# Editing a minibinder against a Moorella ThiS family protein

The target is a ThiS family protein from Moorella.

Target sequence: MKVHVNFYGFLQAAAGTMKVILDLEAPANLVALWQQLAVRYPQLDGKDPAAILAVSLNGRRLGPEQWDDIYLRDGDQVDIFSIMSGG

Starting binder sequence: NKISKRAARRKLKEFLKTAIQLVEKGRFTVEDVIEIFVEYYGFSPKLIEDLKNKVRREAAGLSLSEKLKVLSESLFEFVDENFPDD

Backbone model:
């Protein structure tokens, strides 16, 4: 399945891009999405995503307690925003 | 949270630049922005709920641009009331 990921704020600099299309094996949740992003963009690795990220799936904010439970579909749009300004 | 009021205002100003654009794009709501900022600094669920209710009341019936002004003003007031002086 293909998932469209948009980066905002500090994450644009960390990823080096404003967006990416990820090819994920179904089934995949937001935890699996983050794990693949951390592999692809090493500057994201080593952070607790629950502590620093705000995530929206198709315009609906998902709290960290929901990330394991909500499964992605082909063509989904994920917006990722960090409230950290980089120091 | 241990950061000063001055530092928190600076962080809030940076946060709002992106957060407002995301609300305008329909990616987050006004209440989402409140939750994101206030939860990050570890304030109690009661304070979060009180601030959400205040903003909901003050923004009732307003245009989106006016709601975003209420949001911004309310968050700066929250910082002024809840973060320590330098």
């Amino acid at each position: 399945m293909k998932v469209h990921v948009n980066f905002y704020g500090f994450l644009q600099a960390a990823a080096g891009t404003m967006k990416v299309i990820l090819d994920l094996e179904a089934p995949a949740n937001l935890v699996a999405l983050w794990q693949q992003l951390a592999v692809r963009y090493p500057q994201l690795d080593g952070k607790d995503p629950a502590a620093i990220l705000a995530v929206s799936l198709n315009g609906r904010r998902l709290g960290p307690e929901q990330w394991d439970d909500i499964y992605l579909r082909d063509g989904d749009q994920v917006d990722i925003f960090s409230i950290m300004s980089g120091g | 949270n241990k950061i000063s009021k001055r530092a928190a205002r600076r962080k809030l100003k940076e946060f709002l630049k992106t957060a407002i654009q995301l609300v305008e794009k329909g990616r987050f709501t006004v209440e989402d922005v409140i939750e994101i900022f206030v939860e990050y600094y570890g304030f109690s669920p009661k304070l979060i709920e009180d601030l959400k209710n205040k903003v909901r009341r003050e923004a009732a019936g307003l245009s989106l641009s006016e709601k975003l002004k209420v949001l911004s003003e309310s968050l700066f007031e929250f910082v002024d009331e809840n973060f320590p002086d330098d």

Every structure and every change in binding described here is a computed prediction, not a measurement.

## L22F

Is L22F predicted to disrupt the binder's association with the target? Yes, modelled association is disrupted. L22, on the binder's first helix, rests against the target's strand residues Y8 and F81. With phenylalanine there, no reliable bound arrangement emerges. An aromatic ring might seem a natural partner for them, but it may be too bulky for the space. The starting design remains the incumbent, the best so far.

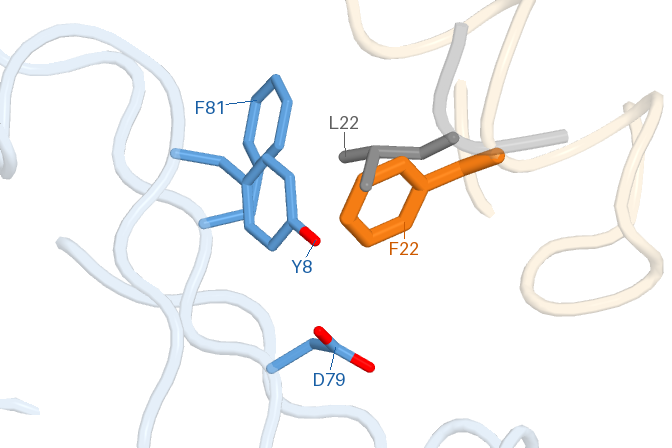
L22F beside target Y8, D79 and F81, with the old side chain gray, the new one orange and target residues blue. These views use one predicted model apiece and draw its polar contacts as dashes; the description keeps to bonds found in a majority of the models.

## D32A

What verdict describes the predicted effect of D32A on binding? Decline. D32, on the binder's second helix, lies against target R61, a positively charged loop residue. Alanine removes both the negative charge and some reach, and the complex can no longer be modelled with confidence. An acid beside that arginine plausibly helps seat the helix, so D32 stays.

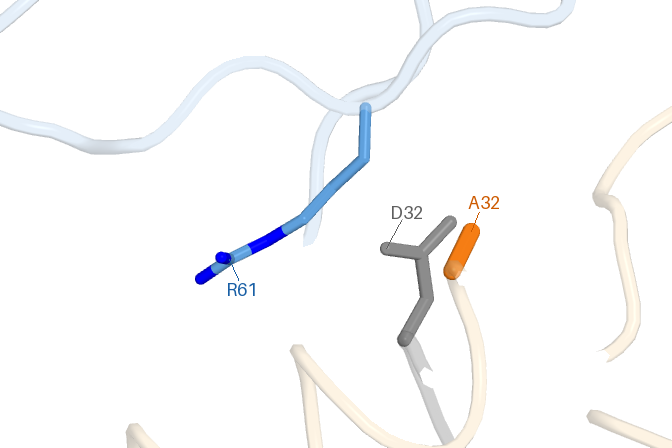
D32A near target R61.

## E39S

Is E39S expected to make the binder stickier to the target? No, it is predicted to be about equally sticky. Farther along the second helix, E39 forms a salt bridge with target R61, whereas the short, neutral serine makes no lasting contact. The bridge appears dispensable, perhaps because the binder's D32 and E35 still offer negative charge to the same arginine. The incumbent is unchanged.

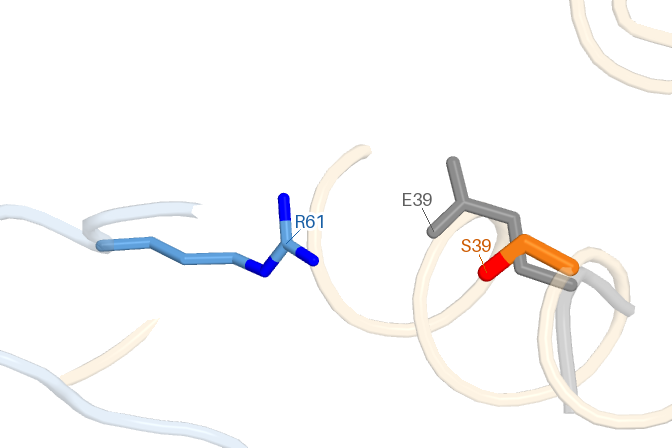
E39S near target R61.

## L22V

Does predicted binding rise after L22V? Yes, it rises sharply. Valine keeps leucine's contacts with target Y8 and F81, and F28, in the binder's loop between the first two helices, now reaches F81 too. A shorter hydrophobic side chain may let the binder settle closer to these rings, which would also fit the trouble with phenylalanine. The V22 design becomes the incumbent.

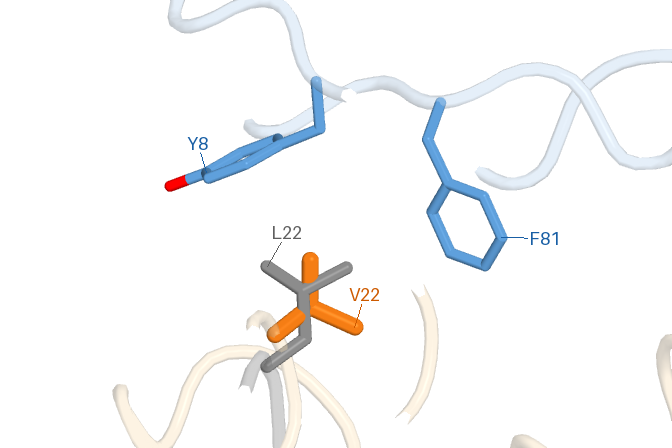
L22V against target Y8 and F81.

## K25E

If K25E is introduced, is binding predicted to drop? Yes, it is predicted to drop. K25, on the binder's first helix, only grazes target Y8. Glutamate forms a hydrogen bond to that tyrosine, and the binder's Q21 comes to rest against it too. These added contacts do not explain the decline, and they show that a new hydrogen bond need not improve a design. K25 is retained.

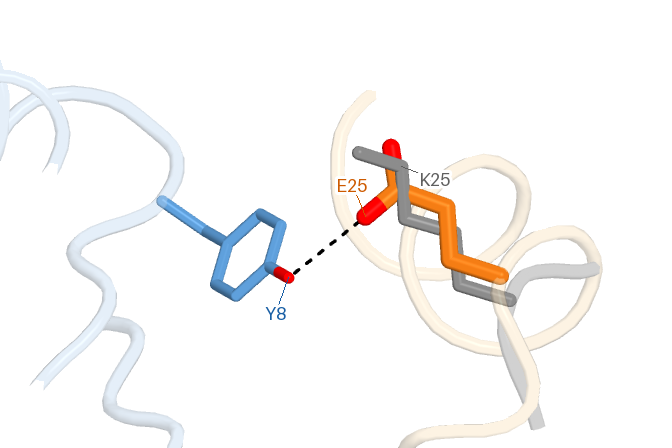
K25E near target Y8.

## T18Y

Does T18Y disrupt association in the model? Yes, predicted association is severely disrupted. T18, on the binder's first helix, nestles against target Y8 and F81. Tyrosine still touches F81 but trades Y8 for the target's loop residue G9, while the binder's V22 loses its contact with F81. The large ring probably props the helix away from a surface that compact threonine fits well. The edit is discarded.

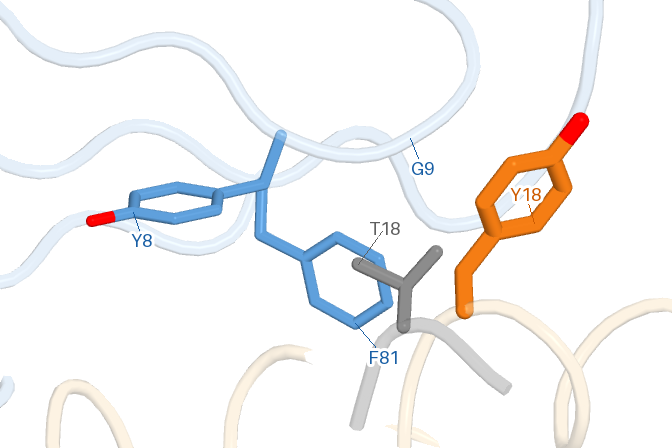
T18Y among target Y8, G9 and F81.

## Q21E

What is the computed consequence of Q21E for binding? Improvement. Glutamine at this first-helix position hardly meets target Y8, whereas glutamate lies against it. The two side chains are nearly the same size, so the new charge may favor a better placement along the tyrosine. Since K25E also reached Y8 and fared worse, position seems to matter as much as charge. E21 joins V22 in the incumbent.

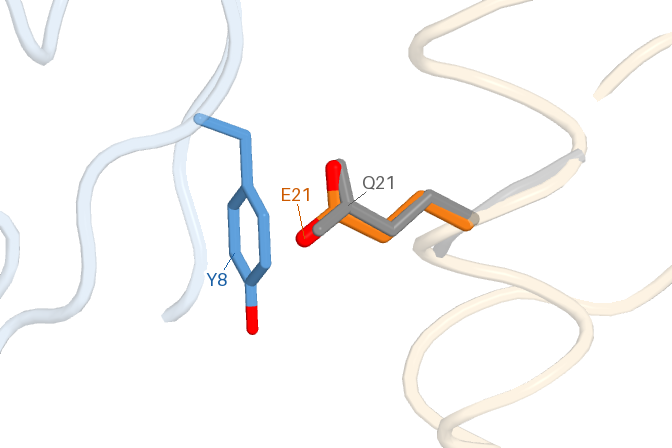
Q21E beside target Y8.

## V22L

Should V22L make this binder stickier, according to the prediction? No, much less sticky. The restored leucine touches target Y8 and F81 just as valine does, but the binder's E21 loses its contact with Y8. One extra carbon may be enough to shift the helix, so the same partners need not mean the same fit. The incumbent keeps V22.

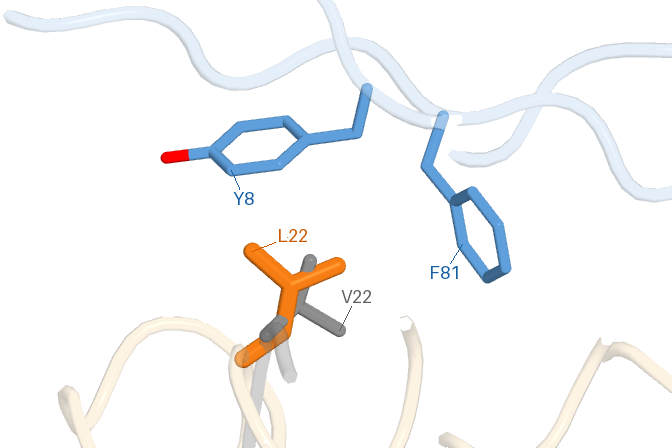
V22L against target Y8 and F81.

## Y40E

Does modelled binding rise after Y40E? No, it falls steeply. In the incumbent, Y40 on the second helix covers target A51, in a helix, and the loop residues I83 and M84. Glutamate holds on to I83 alone, and the binder's F15 loses its own contact with I83. Replacing a broad ring with a charged group likely leaves this greasy patch poorly covered. Y40 stays.

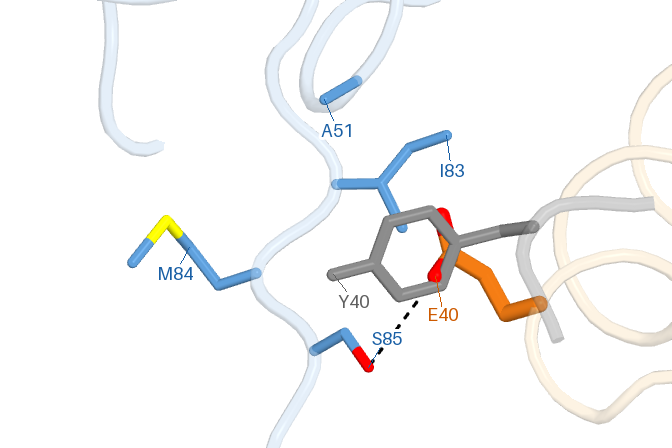
Y40E near target A51, I83, M84 and S85.

## K11H

With K11H in place, is binding predicted to drop? No, it is predicted to rise. K11, on the binder's first helix, donated a hydrogen bond to target S85 in the starting design, but in the incumbent it merely brushes S85 and G87 in the target's tail. Histidine instead hydrogen-bonds to the backbone of target I83 and leans against that residue. Its ring combines a polar group with a flat surface, and probably anchors better than flexible lysine. The incumbent now carries H11, E21 and V22.

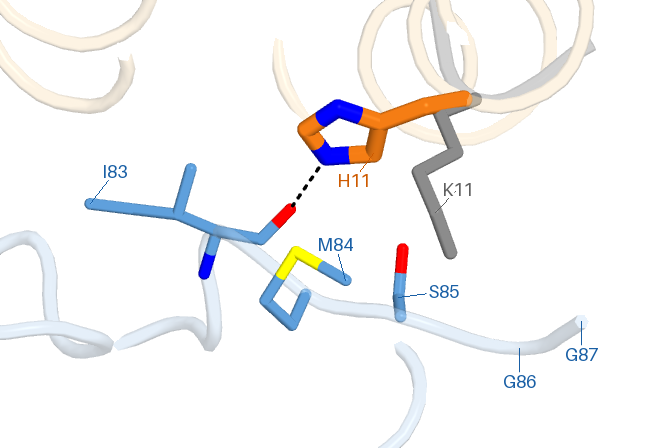
K11H alongside target I83, M84, S85, G86 and G87.

## F28A

Is F28A expected to disrupt association with the target? Yes, and the predicted disruption is large. From the binder's loop, F28 spreads across the target's strand residues A54, V55, S56 and F81, and also meets R61. With only alanine's methyl group there, the model finds no dependable way to seat the binder. The ring looks like a central anchor, and it is kept.

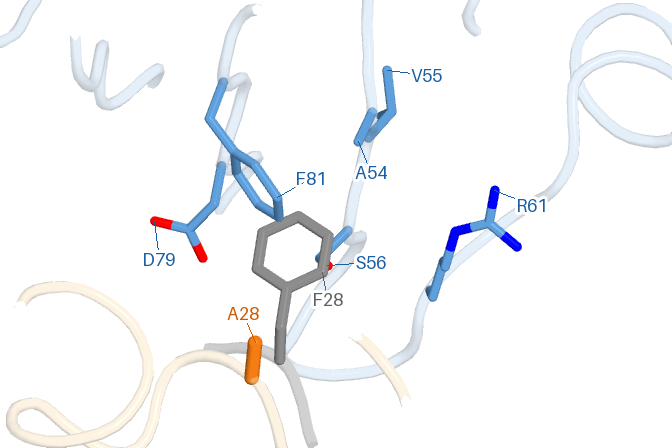
F28A among target A54, V55, S56, R61, D79 and F81.

## Y40F

What change in binding is predicted for Y40F? None. Phenylalanine lacks tyrosine's hydroxyl group, yet either ring rests on target I83 and M84 from the binder's second helix. Set beside Y40E, this suggests that the patch needs the nonpolar ring and has little use for the hydroxyl. With no clear gain, the incumbent keeps tyrosine.

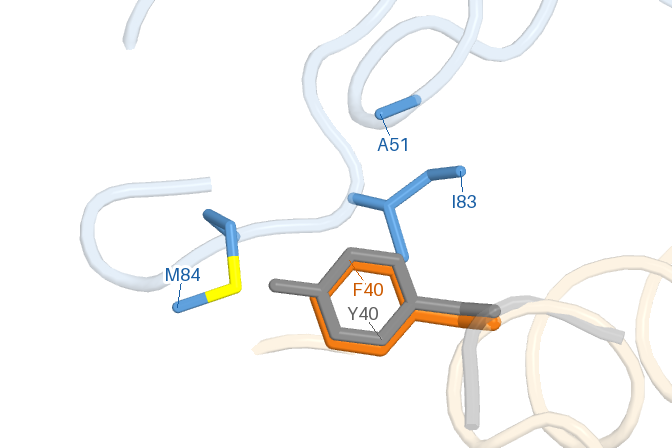
Y40F near target A51, I83 and M84.

## E14K

Does E14K make the modelled binder stickier? No, about equally sticky. E14, on the binder's first helix, skims target S85, and lysine similarly skims G86 and G87. Even a charge reversal seems to matter little where the side chain is so loosely engaged and these neighbors have no charged side chains. The edit is not carried forward.

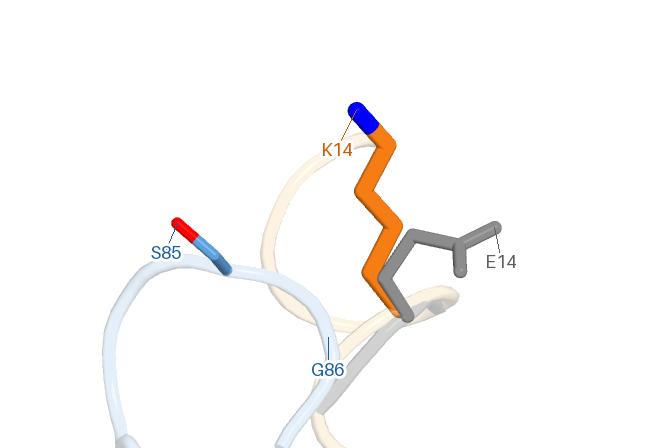
E14K near target S85 and G86.

## I36V

Is binding computed to rise after I36V? No, it stays flat. On the binder's second helix, isoleucine and valine both contact target A54, R61 and I83. The binder's F28 adds a contact with target D79, without evident benefit. Either branched hydrophobic residue appears to fill this spot adequately, so the gain from trimming position 22 is no general rule. I36 remains.

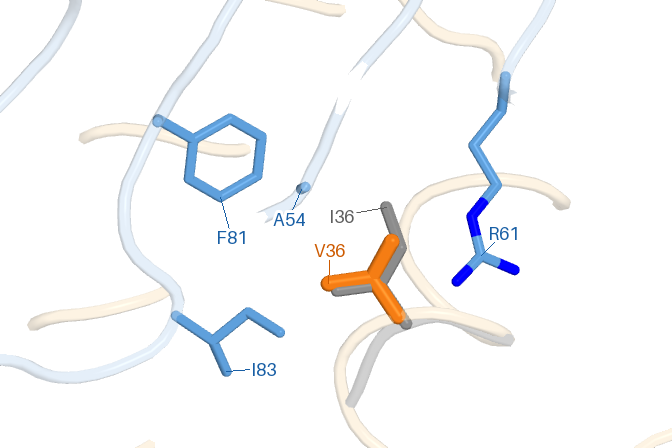
I36V among target A54, R61, F81 and I83.

## F28L

Suppose F28L is introduced: is binding predicted to drop? Yes, a drop is predicted. Leucine in the binder's loop keeps target S56, R61 and F81 but no longer reaches A54 or V55. Elsewhere, binder A19 meets target F81 and binder R27 meets target Q77, apparently without making up the loss. The decline is milder than with alanine, suggesting that leucine supplies only part of the coverage the ring provides. F28 is retained.

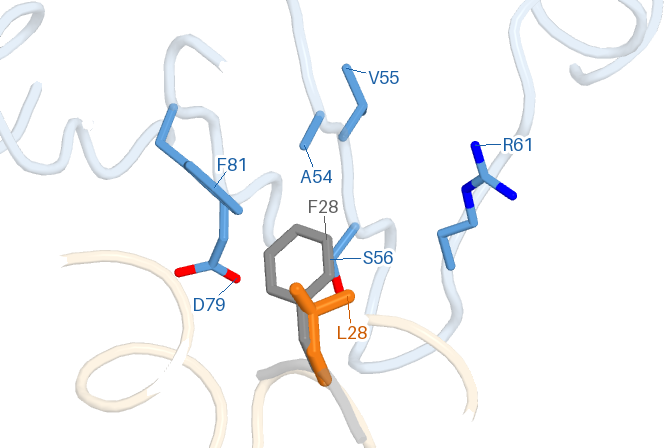
F28L among target A54, V55, S56, R61, D79 and F81.

## V22F

Is V22F predicted to disrupt association? Yes, modelled association is badly disrupted. Valine sits against target Y8 and F81, while phenylalanine leaves the binder without a trustworthy bound position, as it did in the first step. Crowding is again the likely reason, and the binder's H11 and E21 do not rescue it. The incumbent stands.

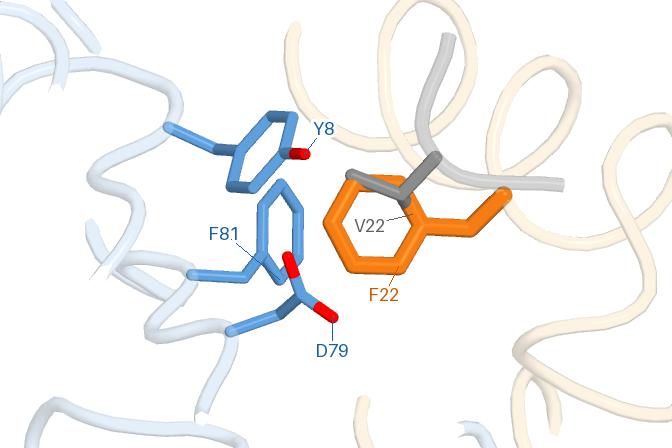
V22F beside target Y8, D79 and F81.

## V22L with H11 present

What verdict captures the predicted effect of V22L now that the incumbent carries H11? Decline. Leucine again contacts target Y8 and F81. The setback is smaller than in the earlier V22L step, and this time the binder's E21 keeps its contact with Y8. The contacts alone therefore do not explain valine's advantage, though a tight space remains the simplest inference. V22 stays.

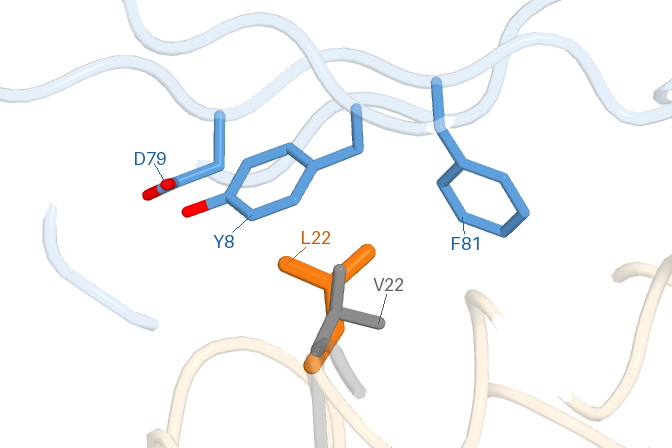
V22L beside target Y8, D79 and F81.

## D32E

Is D32E predicted to make the binder stickier? No, about equally sticky. Like aspartate, glutamate on the binder's second helix lies against target R61, and its longer side chain adds a hydrogen bond to that residue's backbone. Both acids are tolerated where alanine was not, which suggests that the negative charge or polar end matters more than the exact length. The incumbent keeps D32.

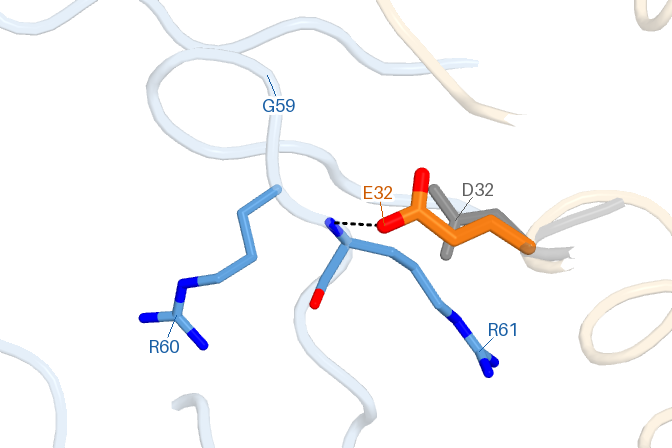
D32E near target G59, R60 and R61.

## The resulting design

The best design overall carries K11H, Q21E and L22V. It is predicted to bind far better than the starting binder, and its interface is modelled with confidence.

Final binder sequence: NKISKRAARRHLKEFLKTAIEVVEKGRFTVEDVIEIFVEYYGFSPKLIEDLKNKVRREAAGLSLSEKLKVLSESLFEFVDENFPDD

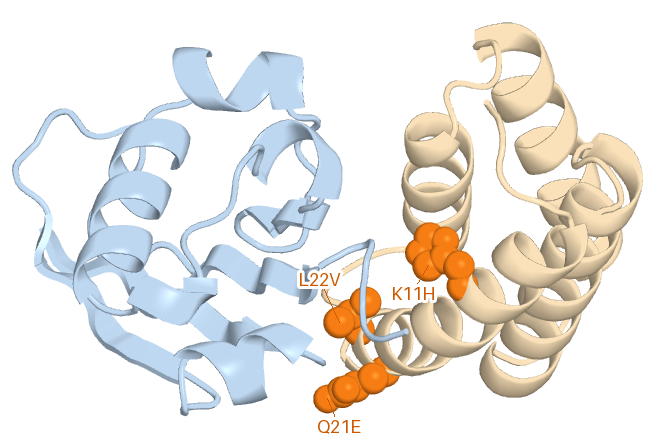
The whole final complex, with the target pale blue, the binder pale orange and the side chains that differ from the start as orange spheres.

## What this target wants from a binder

Against the target's Y8 and F81, the predictions favor compact side chains: threonine at binder position 18 and valine at 22, with glutamate at 21 lying along Y8. They disfavor tyrosine at 18, leucine or phenylalanine at 22, and glutamate at 25.

Rings are favored elsewhere. Binder position 28 does best with phenylalanine spanning the target's A54, V55, S56, R61 and F81, and shrinking it costs predicted binding. Position 40 suits tyrosine or phenylalanine over target I83 and M84, and glutamate should be avoided there. Histidine at 11 is preferred to lysine and engages the backbone of target I83, while position 36 accepts isoleucine or valine.

Beside target R61, the predictions favor either acid over alanine at binder position 32, whereas the salt bridge from 39 is optional. The charge at 14 matters little. The final model also has binder F15 against target F81 and I83, binder E35 paired with target R61, and binder R27 paired with target D79 while hydrogen-bonding through its backbone to S56, but no step tests those binder positions.

Overall, the predictions favor side chains sized to their site, with small ones facing Y8 and broad rings over A54 and M84, more than they favor simply adding hydrogen bonds.